# A helical minibinder against dihydroneopterin aldolase

This site on dihydroneopterin aldolase from Lautropia posed a problem of mixed chemistry. Its strands presented leucine and proline beside a charged glutamate, while the adjoining helix and loops offered polar side chains and exposed backbone. A binder had to cover the nonpolar patches without cutting polar groups off from water and leaving them unpartnered.

Target sequence: MHVHRAGGVIISSMPETSPHIFLQGLLVESLIGVYPQERHAPQPLSIDVAVGLPSTAAFLSDNFQDTVDYAAVADLIRQEAAAQRFQLLERMAHHLCQAIVTRFQAPWVRISIVKPGIVPGAQAVGVSYLFRAPAG

Starting binder, 73 residues: MPDLTPEQRAFLERLAFNYAQAKRDLAEARRTGRRFQEEASQLMIRYVRRQYAGFFGWTEEEAKAFLAALEAQ

The two are predicted to dock like this:
Amino acid sequence: MHVHRAGGVIISSMPETSPHIFLQGLLVESLIGVYPQERHAPQPLSIDVAVGLPSTAAFLSDNFQDTVDYAAVADLIRQEAAAQRFQLLERMAHHLCQAIVTRFQAPWVRISIVKPGIVPGAQAVGVSYLFRAPAG
Amino acid sequence: MPDLTPEQRAFLERLAFNYAQAKRDLAEARRTGRRFQEEASQLMIRYVRRQYAGFFGWTEEEAKAFLAALEAQ
């Protein structure tokens, strides 16, 4: 049994070390927030997302059919953010991950949603969430 | 004038702080040719103006003038 030495680490069990595509800093506007004063205008959010690939096939085949189209992911995120009204970033994060897993048949999605500086001394606040596709 | 709750006041003050920072970030982004940073800064500026306008029942121009006066303090 070869586990967890320099050459035998099971890093592939972690989403960030598994094959995936990603977007960083996707700018998305959304009416979000618990308090009515937060919802007078769509709020700019910055979204990082990593979408697991079901296999390494795209890395070997060079076929676009074997990967996830990151432009399509961006379009889905914008569409869902515009269509839904959430009070909490946590709820939005879960919804977006679920939508991405369903549309692209992804084994997992990790998302970070950053809301610009509403806490004194912090440039931004946000949530991070890892969603794994249900078995079956 | 209706009194602001402490929470509303804190929210508006943080927005004003972020507005001033976004204007500085915009100037820096234009100076350095950073298109992404420029777009992000412009979105924040627009957001703060619209939040103030919506909160107080102002036009966006009135909100812009008010925020400019706050920066001058």

All complexes were modeled, and every outcome was a prediction drawn from those models rather than a measurement. Each variant was made from, and compared with, the best design so far, called the template.

## Helix 2 against the target's loop and strand

Gln51→Ser came out far ahead in the prediction and became the template. On binder helix 2, glutamine had hydrogen-bonded to the backbone of target Glu38 and His40 and rested against His40 and Ala41. Serine only grazed the latter two. Lost contacts did not explain the gain, but fitting a long polar side chain here may have cost more than its hydrogen bonds returned.

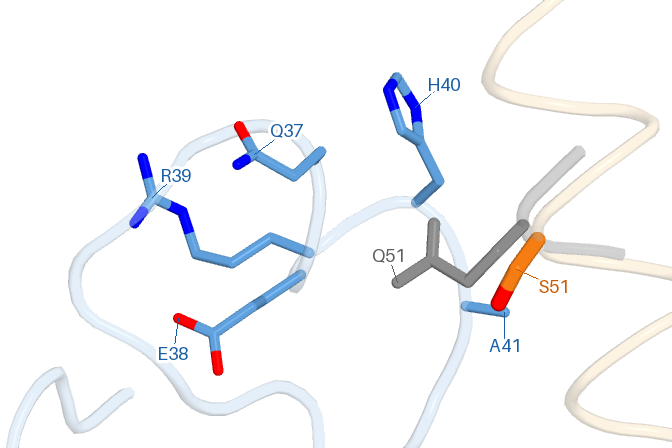
Gln51→Ser, with the old side chain in gray, the new one in orange and target residues Gln37 through Ala41 in blue. These views use one predicted model apiece and draw its polar contacts as dashes; some don't hold up in repeat predictions, and the text doesn't count them.

Phe36→Tyr, earlier in the same helix, also finished ahead and was carried forward. The ring still lay against target Gly25 and Leu27, and the residue gained a hydrogen bond to the Gly25 backbone. The added hydroxyl probably supplied a polar anchor without sacrificing nonpolar contact.

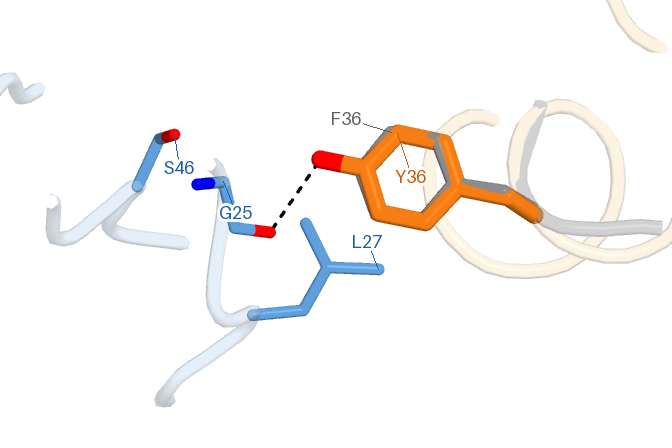
Phe36→Tyr beside target Gly25, Leu27 and Ser46.

## The loops around target Gly117 and His40

Arg14→Glu, on helix 1, left the prediction about level, and the template stood. Arginine had hydrogen-bonded to the backbone of target Gly117, Ala122 and Gln123, whereas glutamate leaned on Ile118. Those bonds apparently offered little net advantage, or the new contact made up for them.

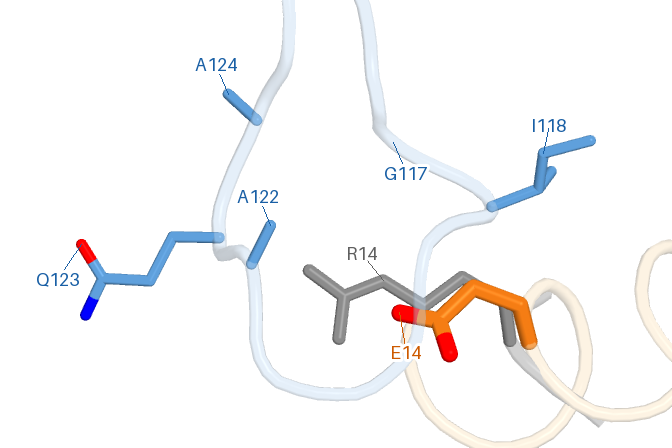
Arg14→Glu with target Gly117, Ile118, Ala122 and Gln123.

Ser51→Thr made no appreciable difference, so serine stayed. Threonine brushed target Gln37 as well as His40 and Ala41, while binder Arg14 lost its hydrogen bond to target Gly117. The position seemed to accept either small hydroxyl side chain.

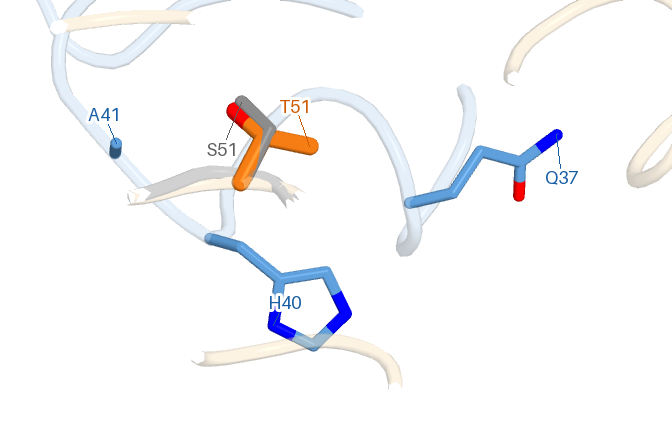
Ser51→Thr near target Gln37, His40 and Ala41.

## The surfaces around target Leu27 and Gln37

Leu43→Ile/Gly54→Gln, both on helix 2, came out behind and was set aside. Isoleucine kept leucine's contacts with target Leu27 and Glu29 and added Pro44. Glutamine settled against target His40, which glycine had scarcely reached, and binder Arg14 lost its bond to the target's Ala122 backbone. Isoleucine branches close to the backbone and may have suited the helix less well, but neither mutation was tested alone.

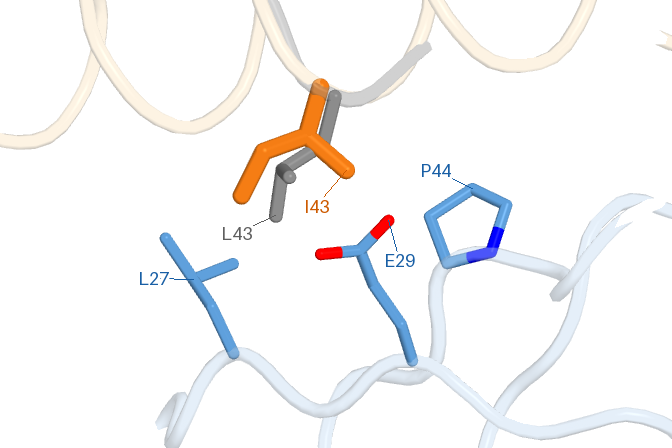
Leu43→Ile against target Leu27, Glu29 and Pro44.

With Arg14→Gln/Phe55→Tyr, the design fell behind the template. Gln14 lacked arginine's backbone hydrogen bonds and only skimmed target Gly117 and Pro120. On helix 2, Tyr55 kept phenylalanine's contact with target His40 but not with Gln37. The earlier tolerance of glutamate at position 14 cast some suspicion on the tyrosine, without settling the cause.

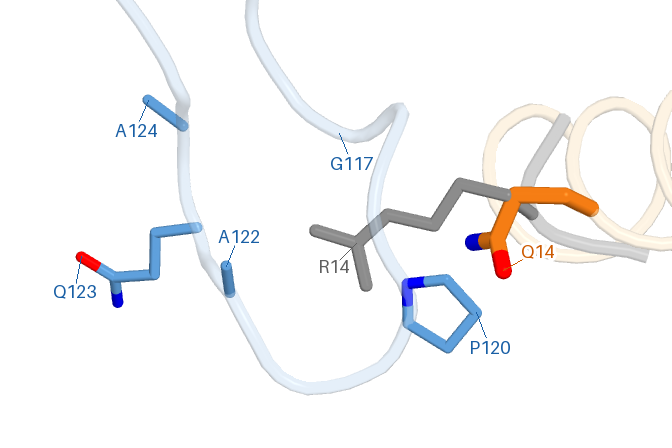
Arg14→Gln beside target Gly117, Pro120, Ala122 and Gln123.

The prediction put Phe11→Val/Tyr36→Gly far behind. On helix 1, Phe11 had covered target Gln37 and Glu38, whereas valine met Gln37 and Ile118. Gly36 gave up both the hydrogen bond and the packing at target Gly25 and hardly reached Leu27. A new contact between binder Arg50 and target Ala41 did not compensate. Removing two aromatic rings probably left too little surface covered, and glycine may also have loosened helix 2.

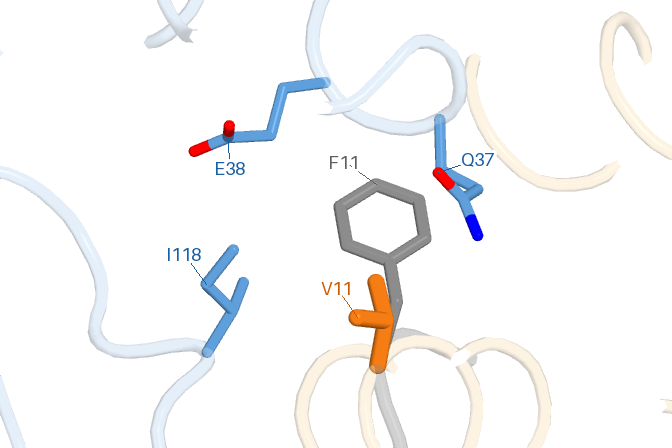
Phe11→Val with target Gln37, Glu38 and Ile118.

Leu12→Phe/Phe55→Glu came out ahead, and both mutations entered the template. Leu12, on helix 1, had made no steady contact, but phenylalanine reached target Gln37. Glu55 replaced ring packing against target Gln37 and His40 with a hydrogen bond to His40. The pair may have divided the work, one covering the glutamine and the other partnering the histidine, though neither could be credited separately.

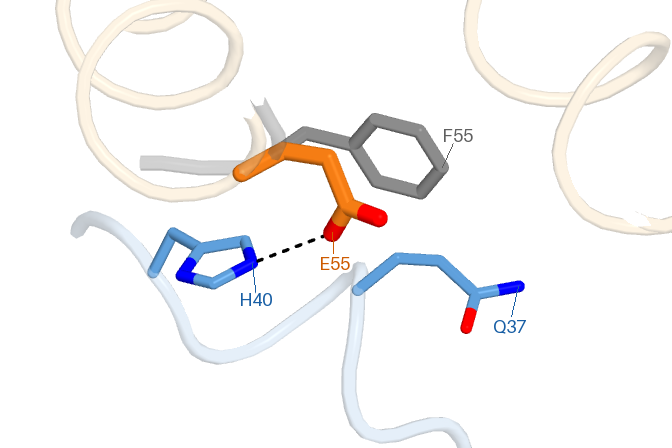
Phe55→Glu beside target Gln37 and His40.

## The central face of helix 2

Leu43→Val/Met44→His landed behind the new template. Valine held on to target Glu29 but exchanged Leu27 for Pro44. Methionine had spanned target Pro44 and Pro116, while histidine reached only Pro44. Either loss of nonpolar contact could have accounted for the result.

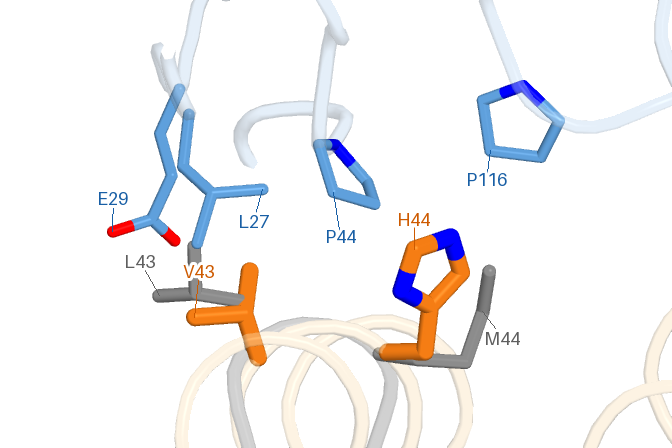
Leu43→Val/Met44→His among target Leu27, Glu29, Pro44 and Pro116.

Tyr47→Thr/Arg50→Thr fell far behind in the prediction. In the template, Tyr47 lay along target Ala41, Pro42, Gln43 and Pro44, and Arg50 touched Ala41. The variant could not be placed reliably on the target, so its contacts were unknown. Loss of the broad tyrosine surface was a plausible cause, as was the introduction of two threonines, which generally suit helices poorly.

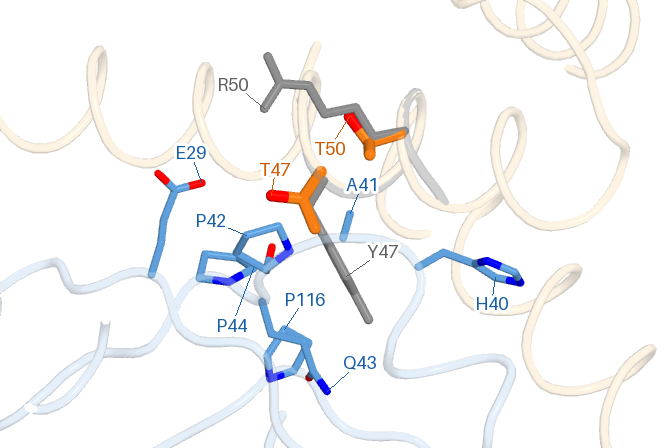
Tyr47→Thr/Arg50→Thr laid onto the template's pose, with target Glu29, His40 through Pro44, and Pro116.

Leu43→Tyr, made alone, came out behind. Tyrosine preserved the contacts with target Leu27 and Glu29 and added Pro44, while binder Arg14 and Glu55 gained packing against target Ile118 and His40, respectively. These additions did not explain the decline. Leucine's shape may simply have fitted better.

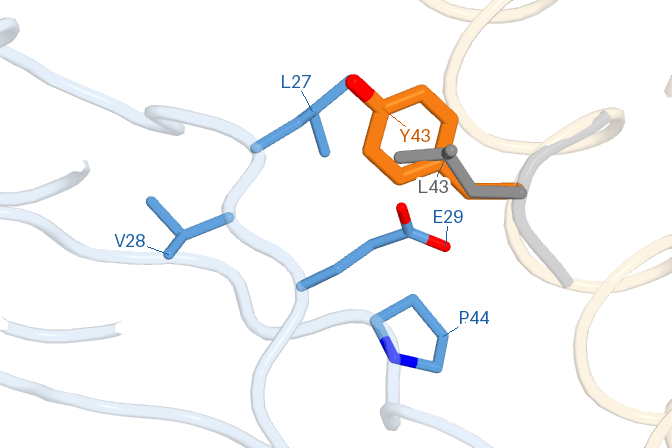
Leu43→Tyr against target Leu27, Val28, Glu29 and Pro44.

The reversion Ser51→Gln put the design far behind. Where serine had made only glancing contact, glutamine again pressed on target His40 and hydrogen-bonded to the backbone of Glu38 and His40. The preference for the smaller residue thus held in a second background, suggesting that these bonds came with a cost in crowding or lost hydration.

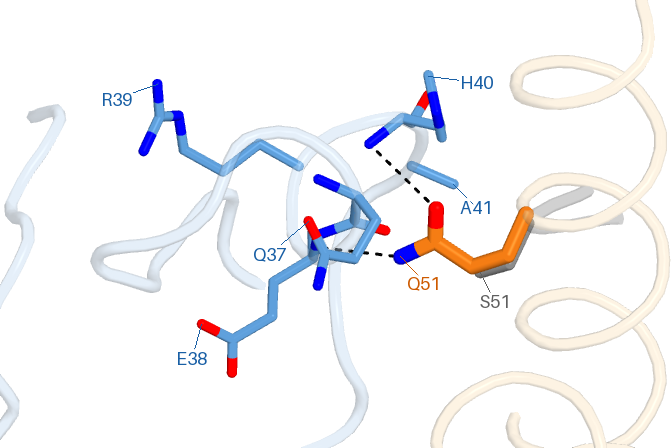
Ser51→Gln alongside target Gln37 through Ala41.

## Side chains facing target Leu27, Pro44 and Glu38

Glu39→Arg, on helix 2, ran about even with the template and was not kept. Both side chains lay against target Leu27, presumably through their methylene groups, which would explain the indifference to charge. Elsewhere, binder Glu55 gained packing against target His40, and binder Arg14 lost its bond to target Gly117.

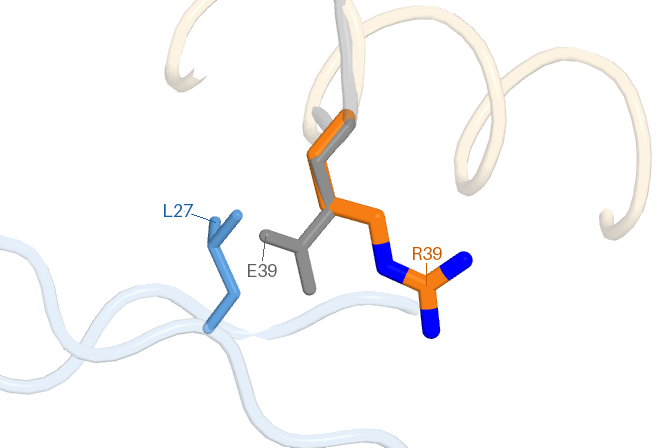
Glu39→Arg next to target Leu27.

For Glu39→Asp/Tyr47→Gln, the prediction came out far behind. The template's Glu39 had met target Leu27, and its Tyr47 had covered target Ala41 through Pro44, but the variant's modeled position was too uncertain to assign contacts. Once again, a pair that removed Tyr47 had unsettled the whole complex.

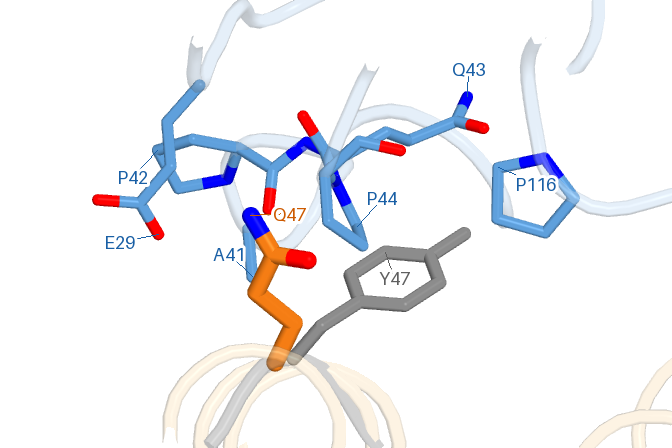
Tyr47→Gln superimposed on the template's pose, with target Glu29, Ala41 through Pro44, and Pro116.

Phe11→Leu finished behind. Leucine retained the ring's contacts with target Gln37 and Ile118 but lost Glu38. Neighboring contacts shifted too: binder Gln8 met target Gln37, binder Glu7 left target Tyr35, and binder Arg14 traded its bond to target Gly117 for packing against Ile118. The broader ring probably seated helix 1 better.

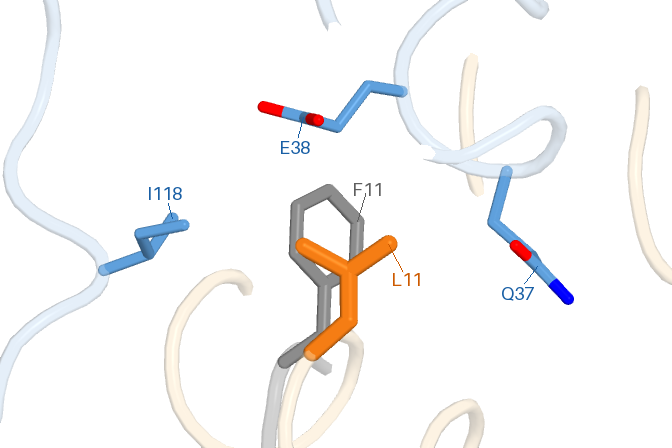
Phe11→Leu with target Gln37, Glu38 and Ile118.

Glu39→Asp by itself came out roughly level, leaving the template unchanged. The shorter aspartate nearly lost touch with target Leu27, at no evident cost. This pointed to Tyr47→Gln as the main cause of the earlier pair's large setback.

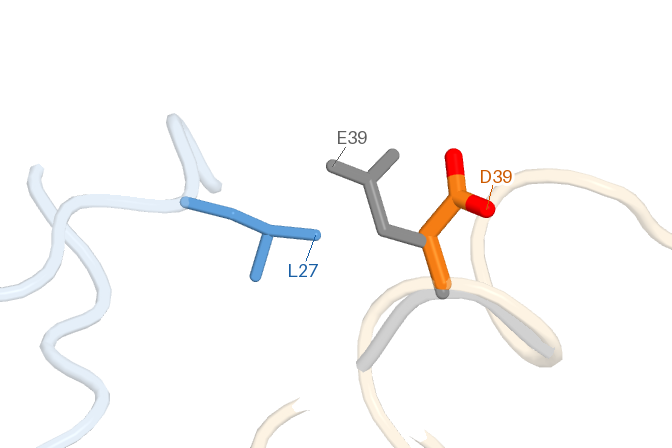
Glu39→Asp next to target Leu27.

## The whole interface

The best design carried Leu12→Phe/Phe36→Tyr/Gln51→Ser/Phe55→Glu. It came out far ahead of the start in the prediction, with a confidently modeled interface.

Final binder: MPDLTPEQRAFFERLAFNYAQAKRDLAEARRTGRRYQEEASQLMIRYVRRSYAGEFGWTEEEAKAFLAALEAQ

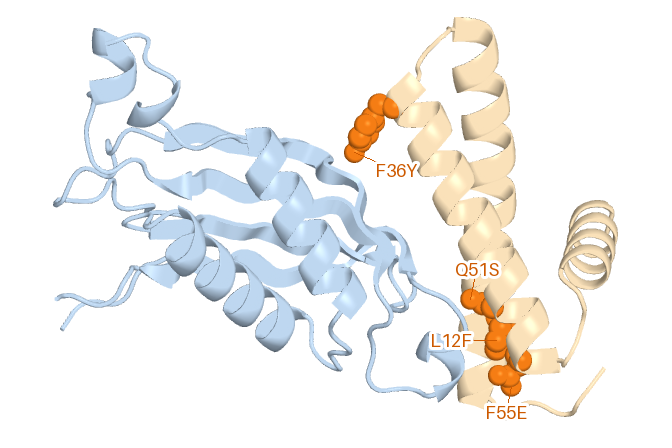
The final complex, with the target in pale blue, the binder in pale orange and side chains that differ from the start as orange spheres.

The predictions favored a binder with three aromatic supports: Tyr47 along target Ala41 through Pro44, Phe11 across target Gln37, Glu38 and Ile118, and Tyr36 covering target Leu27 while hydrogen-bonding to the Gly25 backbone. They also favored leucine at binder position 43, a small serine or threonine at 51, and Phe12 together with Glu55 facing target Gln37 and His40. Binder Met44 covered two target prolines but was never varied alone, and the salt bridge from binder Arg46 to target Glu29 went untested. Binder positions 14 and 39 tolerated charge reversal.

The predictions disfavored glutamine at 51, smaller replacements for the aromatic supports, and every variant that replaced Leu43. Additional contacts alone did not improve predicted binding, which appeared to depend more on how well each side chain's size and shape matched its patch of the target.